# Minibinder edits against a ribonuclease P protein component

The target was the ribonuclease P protein component from an Armatimonadota bacterium.

Target sequence: MLPRKERLTDSEEFGQVFRRGRGVGGPLMLLKALKVRDDRVRVGVSVSRKLGKAVARNRAKRLLREAARRYVGAIRPGYDVVLVAKEGLASASFQEIVGSLGSLLFQARLLCSRRSPAESSSG

Starting binder: SAEEEAAYATRRYIKIHREYVKLRRSGKTGEAALKEEERVYEQMNKDFKIFEKALEAYLEEQAKKENQ

Co-folded model of the target and the binder:
């Protein structure tokens, strides 16, 4: 799961990203990103009722957050990111979701290396 | 460069993935349609692996530059 500090959950902040963020889209999702003043990274997930029944929507949310967790360490600092599921995601495999997210992040130029002094192995 | 390779692999993956999703959502169930969907699915899996490796190489290259 995506760590708490990297979850975008506040409705107003979520709405700002959705309204003002720059977007790139693919068949499974729309990615919106908004530069913020601090250097943190947060990811929010939106799944509408159009995607399907509650079980399908909950699966979509879970898989999107898990995919986001795999990339969050490589997302450029200082961005709030919102992932908006499209109907095609309902039947998508996790591999498809990971590939779609990674490709959109790359297209949005949000993937970069991060220096990790906390490569915790040294502690 | 690793960035150029990642850009190419990303575009290829997005293109084939979009085609696969279109076929899957079309609702077509004829034998020819299902064979086409399978062919596209297999190509998408190949392109995903290429994309995944290219992206890893890109990120590793950036990490080395940041450590210098």
């Amino acid at each position: 799961m995506l760590p708490r500090k990297e979850r975008l959950t506040d409705s107003e902040e979520f709405g700002q990203v959705f309204r003002r963020g720059r977007g790139v889209g693919g068949p499974l999702m729309l990615l919106k990103a908004l530069k913020v003043r601090d250097d943190r990274v947060r990811v929010g997930v939106s799944v509408s009722r159009k995607l399907g029944k509650a079980v399908a929507r909950n699966r979509a949310k879970r898989l999107l957050r898990e995919a986001a967790r795999r990339y969050v360490g490589a997302i450029r600092p200082g961005y709030d990111v919102v992932l908006v599921a499209k109907e095609g995601l309902a039947s998508a495999s996790f591999q498809e979701i990971v590939g779609s997210l990674g490709s959109l992040l790359f297209q949005a130029r949000l993937l970069c290396s991060r220096r990790s002094p906390a490569e915790s192995s040294s502690g | 460069s690793a960035e150029e390779e990642a850009a190419y692999a990303t575009r290829r993956y997005i293109k084939i993935h979009r085609e696969y999703v279109k076929l899957r959502r079309s609702g077509k169930t004829g034998e020819a349609a299902l064979k086409e969907e399978e062919r596209v699915y297999e190509q998408m899996n190949k392109d995903f692996k290429i994309f995944e490796k290219a992206l890893e190489a890109y990120l590793e290259e950036q990490a080395k530059k940041e450590n210098q």

All structures and outcomes described here were predicted by a model, and none was measured experimentally.

## Design 1: H17Y/M44H

Binder H17, on helix 1, rested against target P27, L28 and E96 and hydrogen-bonded to E96. M44, on binder helix 2, also touched E96.

Predicted binding was sharply reduced, and the starting binder remained the working design. The model could not place the variant reliably. Tyrosine may have been too long for the histidine's site, though either edit could have been responsible.

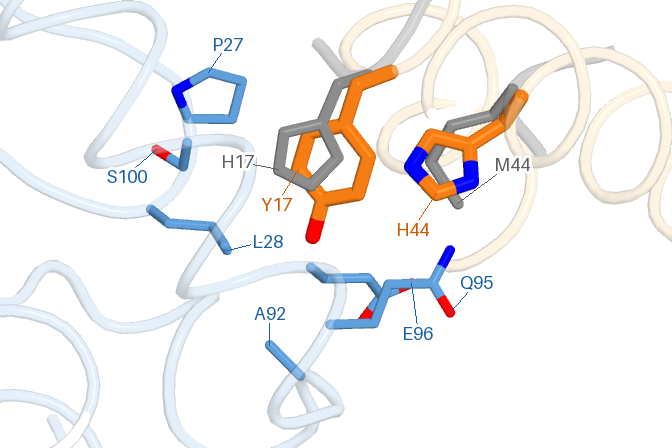
H17Y/M44H near target P27, L28 and E96, with old side chains gray, new ones orange and target residues blue. In every panel, a dashed line is a polar contact in that particular model; the discussion ignores those that don't recur across predictions.

## Design 2: A7M/I14L/Q62H

Binder A7 lay against target F106, I14 against target S103 and Q107, and Q62 against target C112.

By the model, this design was less likely to bind, and it was dropped. All three replacements kept the same partners, so the contacts did not explain the decline.

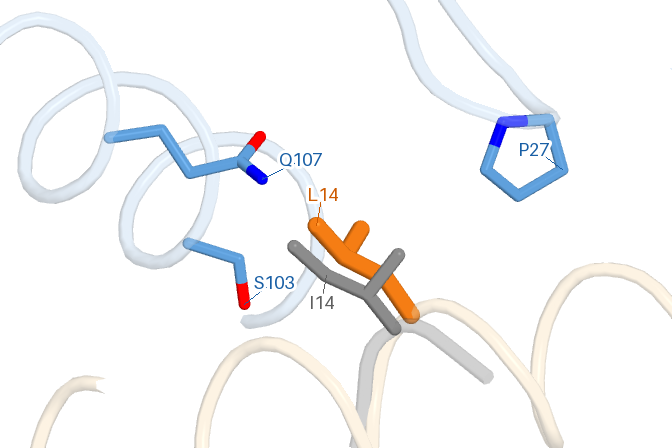
I14L with target P27, S103 and Q107.

## Design 3: T10N/Y58F/L59F

On binder helix 1, T10 touched target S103 and F106. On helix 2, Y58 met target F106 and L59 met target A74.

Predicted binding improved greatly, and this became the working design. N10 hydrogen-bonded to both the side chain and backbone of target S103. F58 stayed on F106, while F59 reached target L111, C112, S113 and R115. An amide suited to the serine and a broad ring against the loop could both have helped, but their shares could not be separated.

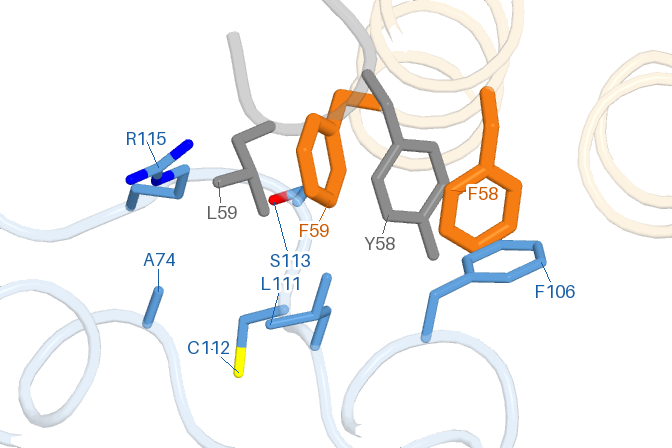
L59F and Y58F with target A74, F106, L111, C112, S113 and R115.

## Design 4: Y13W/F51K

Binder Y13 and F51 both sat against the target helix at S103, and F51 also touched target F106.

The pair reduced predicted binding and was not kept. W13 spread over target G99, S100 and S103, whereas K51 hydrogen-bonded to the G99 backbone and gave up the phenylalanine's packing. A flexible, charged chain was plausibly a poor substitute for a ring lying on this helix.

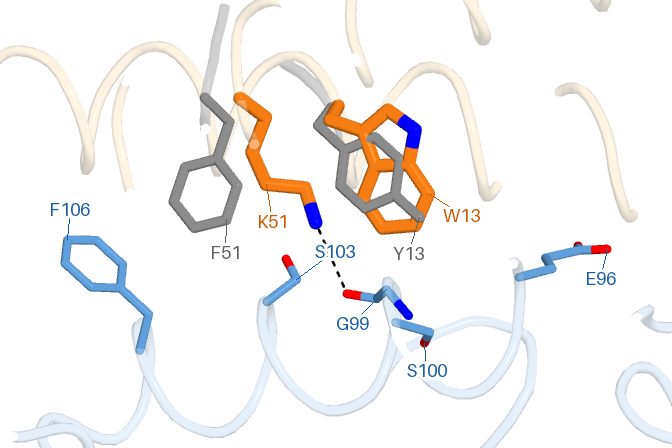
Y13W/F51K with target G99, S100, S103 and F106.

## Design 5: E3D/N10Q/R24K

Binder E3 formed a salt bridge with target R109, and N10 hydrogen-bonded to target S103. Binder R24 hydrogen-bonded to target G88 and S91, touched A92 and paired with E96.

The model made binding much less likely, so the working design stood. The binder shifted, although both salt bridges survived and Q10 bonded to target S103 and Q107. K24 reached the S91 backbone but lost G88. Lysine's single amine probably could not bridge as many partners as arginine's guanidinium group.

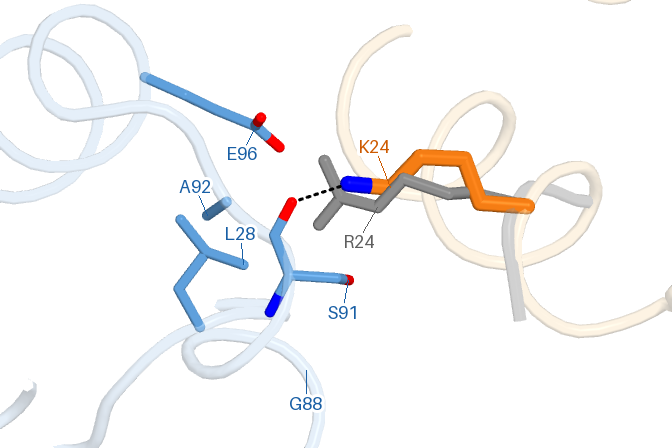
R24K with target G88, S91, A92 and E96.

## Design 6: I14S/E52M

Binder I14 only grazed target S103 and Q107, while E52, on helix 2, had no lasting target contact.

Predicted binding improved, and both edits joined the working design. S14 brushed target S103, and M52 lightly touched target Y71, V98 and G99. Binder M44 regained target E96 and N45 regained its hydrogen bond to target Q95, although N10 lost its bond to the S103 backbone. Replacing a charge with methionine beside a fairly nonpolar patch may have helped helix 2 settle, but such faint contacts left the cause uncertain.

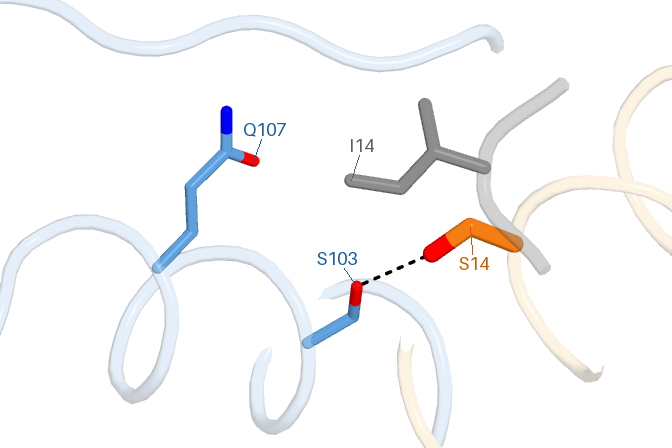
I14S with target S103 and Q107.

## Design 7: A6L/M44S/F59Y

In the working design, A6 touched target F106, M44 touched target E96, and F59 lay among target A74, L111 and R114.

A large drop in predicted binding ruled this design out. L6 still met F106, but S44 lost contact and Y59 retained only A74. Binder F58 also left F106, and binder E56 lost its salt bridge to R114. The added hydroxyl may have disturbed packing at the loop, with the shorter residue 44 possibly adding to the cost.

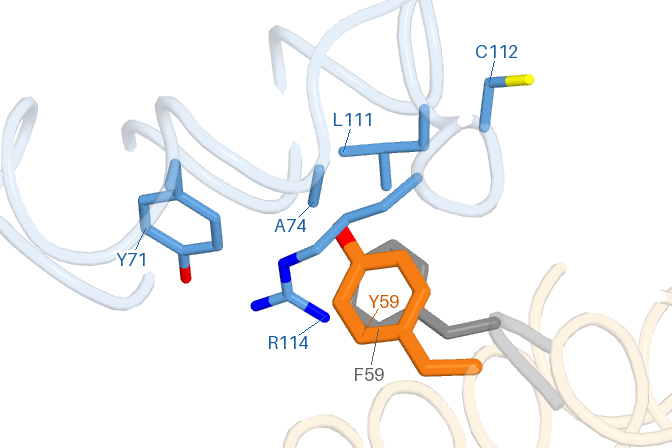
F59Y with target Y71, A74, L111, C112 and R114.

## Design 8: F51L/F58Y

Binder F51 covered target G102 and S103, and F58 sat against target F106 and L111.

This design was far less likely to bind, by the model, and was set aside. L51 merely skimmed target G99, and Y58 kept F106 but lost L111. Glycine leaves a helix surface exposed, and leucine probably covered it less well than a flat ring. The hydroxyl at 58 may also have been unwelcome beside nonpolar L111.

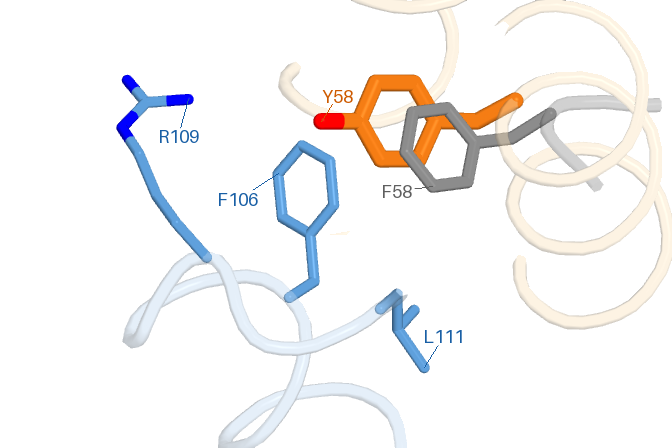
F58Y with target F106, R109 and L111.

## Design 9: R25G/F58M

Binder R25 paired with target E87 and touched G88. Binder F58 rested on target F106 and L111.

Predicted binding was reduced, and neither edit was retained. G25 made no stable contact, and M58 held only F106. Losing a charge pair or an aromatic ring could have accounted for this, and glycine also tends to destabilize helices.

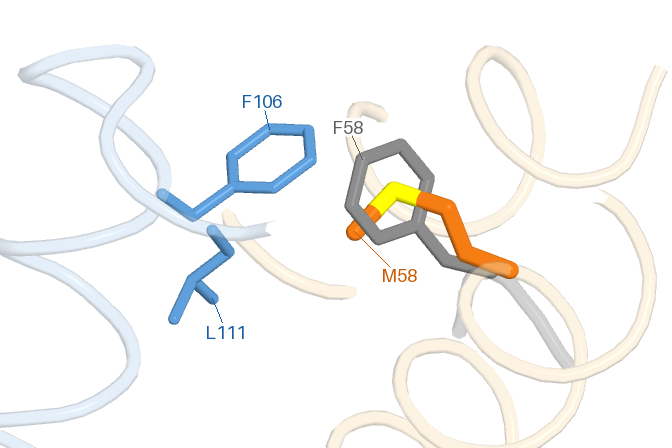
F58M with target F106 and L111.

## Design 10: A6I/N10G/F59Y

Binder A6 and N10 both touched target F106, with N10 also hydrogen-bonding to target S103. Binder F59 contacted target A74, L111 and R114.

The model found no dependable binding arrangement, and predicted binding fell steeply, leaving the working design in place. Glycine removed the amide that had engaged S103, and branched isoleucine is less comfortable in a helix than alanine. Either might have compounded a problem with Y59.

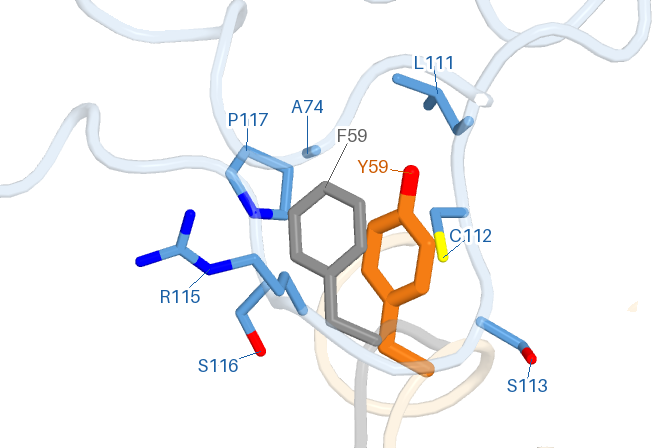
F59Y with target A74, L111, C112, S113 and R115.

## Design 11: N10S/M52E

Binder N10 hydrogen-bonded to target S103 and packed against S103 and F106. Binder M52 lay at the fringe of target Y71, V98 and G99.

Binding became much less likely in the model, and the edits were discarded. S10 kept a hydrogen bond to S103 but packed only on F106, and E52 lost contact. Binder M44, N45 and F48 lost their contacts with target Q95 or E96. This partly reversed design 6 and hinted that M52 helped seat helix 2, though the smaller residue 10 may also have mattered.

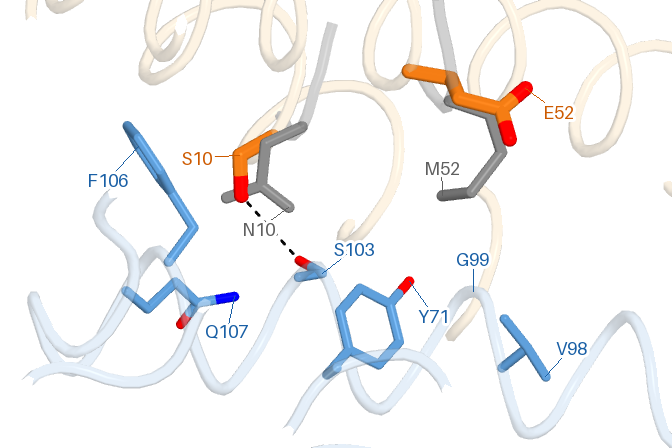
N10S/M52E with target Y71, V98, G99, S103 and F106.

## Design 12: E3D/A6E

Near the binder's N-terminus, E3 made only glancing contact with target F106 and R109, while A6 sat against F106.

Predicted binding was greatly reduced, and the design was rejected. No reliable placement emerged. Putting a longer, charged side chain against the hydrophobic F106 ring was a plausible cause, although E3D was not tested alone.

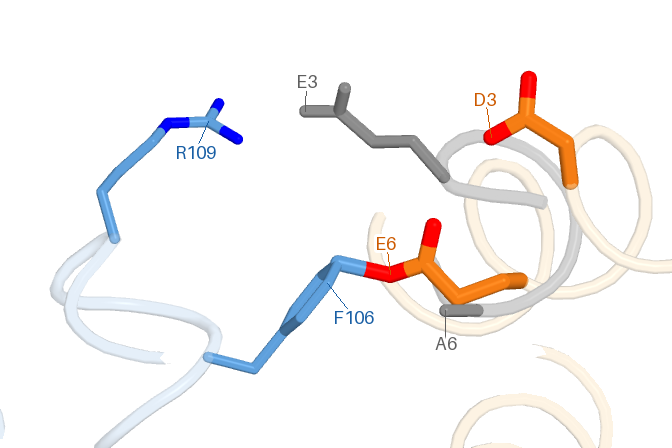
A6E and E3D with target F106 and R109.

## Design 13: F51Y/F59Y

Each edit added a hydroxyl to a binder ring: F51 lay on target G102 and S103, and F59 on target A74, L111 and R114.

The variant was far less likely to bind, by the model, and was not carried forward. Its position on the target was uncertain. Since only two hydroxyls had changed, at least one site appeared to lack room or a suitable partner for a polar tip.

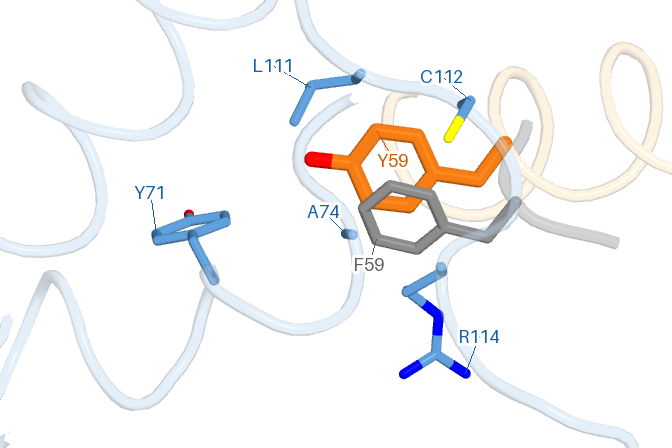
F59Y with target Y71, A74, L111, C112 and R114.

## Design 14: E56Q/F59D

Binder E56 formed a salt bridge with target R114, which binder F59 also touched, along with target A74 and L111.

Predicted binding declined, so the working design was retained. Q56 lost contact, while D59 packed against target C112 and S113 and hydrogen-bonded to their backbone. These polar contacts may have partly offset the missing ring and salt bridge, as the decline was milder than in the designs containing Y59.

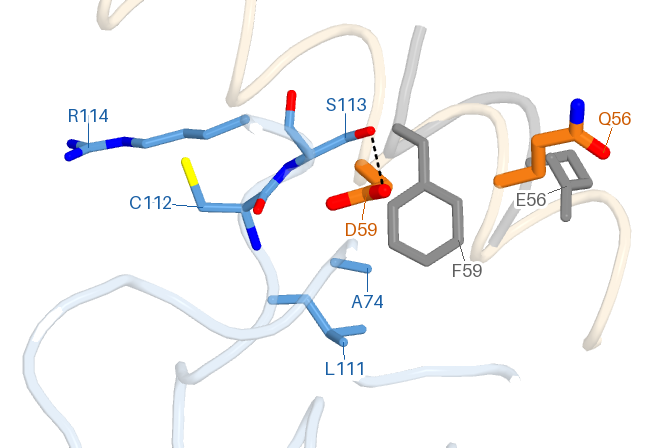
F59D and E56Q with target A74, L111, C112, S113 and R114.

## Design 15: R24N/M44K

Binder R24 hydrogen-bonded to target G88 and S91 and paired with target E96, which binder M44 also touched.

The model judged binding less likely, and the pair was dropped. N24 had no persistent contact. K44 took over the salt bridge to E96, but binder H17 lost its hold on that residue. Supplying the charge from helix 2 apparently did not replace the arginine's wider network.

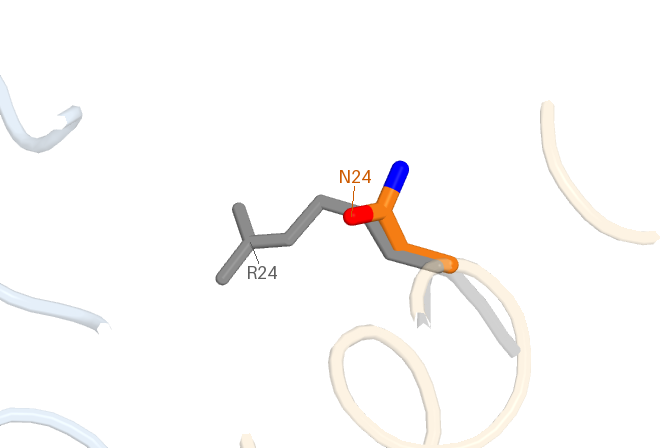
R24N, with the old binder laid onto the new pose and no target residue near enough to be drawn.

## Design 16: R18S/E61D/Q62N

Binder R18 touched target P27, and Q62 touched target C112 and S113. Binder E61 had no regular partner on the target.

Predicted binding was strongly reduced, and none of the edits was kept. S18 scarcely reached P27, N62 retained only S113, and D61 stayed out of contact. These small losses did not readily explain so large a decline. All three replacements favor helices less than the originals, which may have contributed.

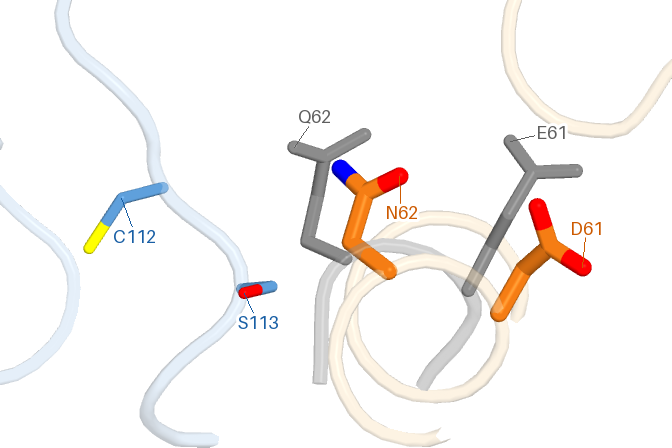
Q62N and E61D with target C112 and S113.

## Design 17: R24Y/F51I/F59Y

Binder R24 linked target G88, S91 and E96. Binder F51 lay on target G102 and S103, and F59 on target A74, L111 and R114.

By the model, binding was much less likely, and the working design stayed. The variant could not be placed with confidence. It had lost the charge facing E96 and the flat ring at 51, and it again carried Y59, so no single cause could be assigned.

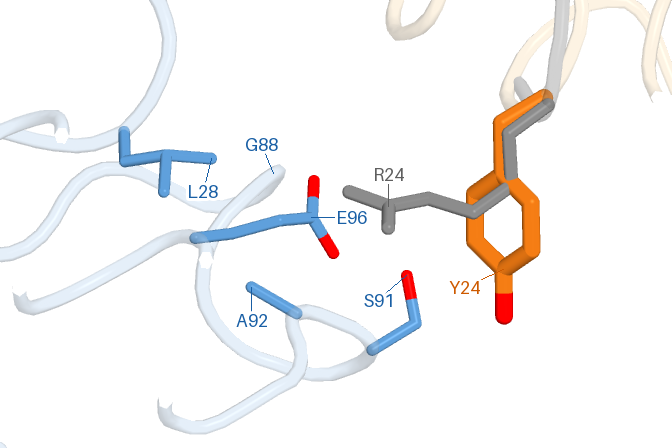
R24Y laid onto the earlier design's pose, with target L28, G88, S91, A92 and E96.

## Design 18: S14R/F59V

Binder S14 lightly touched target S103, while F59 packed against target A74, L111 and R114.

The edits brought a large reduction in predicted binding and were not adopted. R14 met target Q107, and V59 touched only target P117. Binder E56 lost its salt bridge to target R114. Valine was probably too small to cover the ring's site, though a bulky residue 14 may also have interfered.

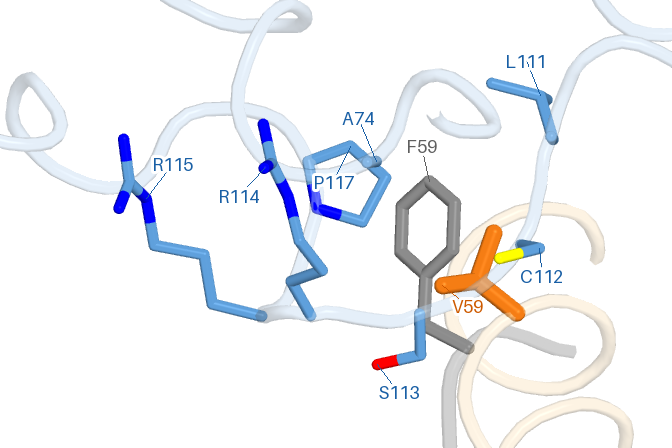
F59V with target A74, L111, R114 and P117.

## The final design

Design 6 was the best overall, carrying T10N/I14S/E52M/Y58F/L59F. Its predicted binding was greatly improved over the start, and its interface was modelled with confidence.

Final binder: SAEEEAAYANRRYSKIHREYVKLRRSGKTGEAALKEEERVYEQMNKDFKIFMKALEAFFEEQAKKENQ

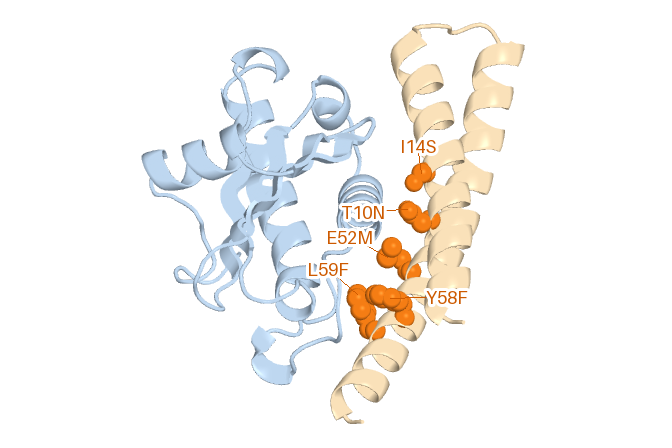
The whole final complex, with the target pale blue, the binder pale orange and side chains that differ from the start as orange spheres.

## What this target wants from a binder

The predictions favored two helices lying along the target helix from Q95 to Q107, with polar contacts at one end and aromatic packing toward the other. Every design combined edits, so preferences at single positions remain inferences.

Around target E96, the model favored binder H17 and R24, with the arginine also hydrogen-bonding to target G88 and S91. Binder R25 paired with target E87, while M44, N45 and F48 engaged target Q95 and E96. In the middle, it favored asparagine at binder position 10 facing target S103, a small residue at 14, and methionine over glutamate at 52.

Phenylalanine was preferred at three binder positions: 51 over target G102 and S103, 58 against F106 and L111, and 59 against A74, L111 and R114. Binder E56 added a salt bridge to R114, and alanine suited binder positions 6 and 7 beside target F106.

The predictions argued against larger or charged residues at binder position 6, replacing R24, shortening R18 or Q62, and exchanging the three phenylalanines for aliphatic or polar side chains. Even tyrosine was disfavored, most consistently at 59, where every design containing it had sharply reduced predicted binding.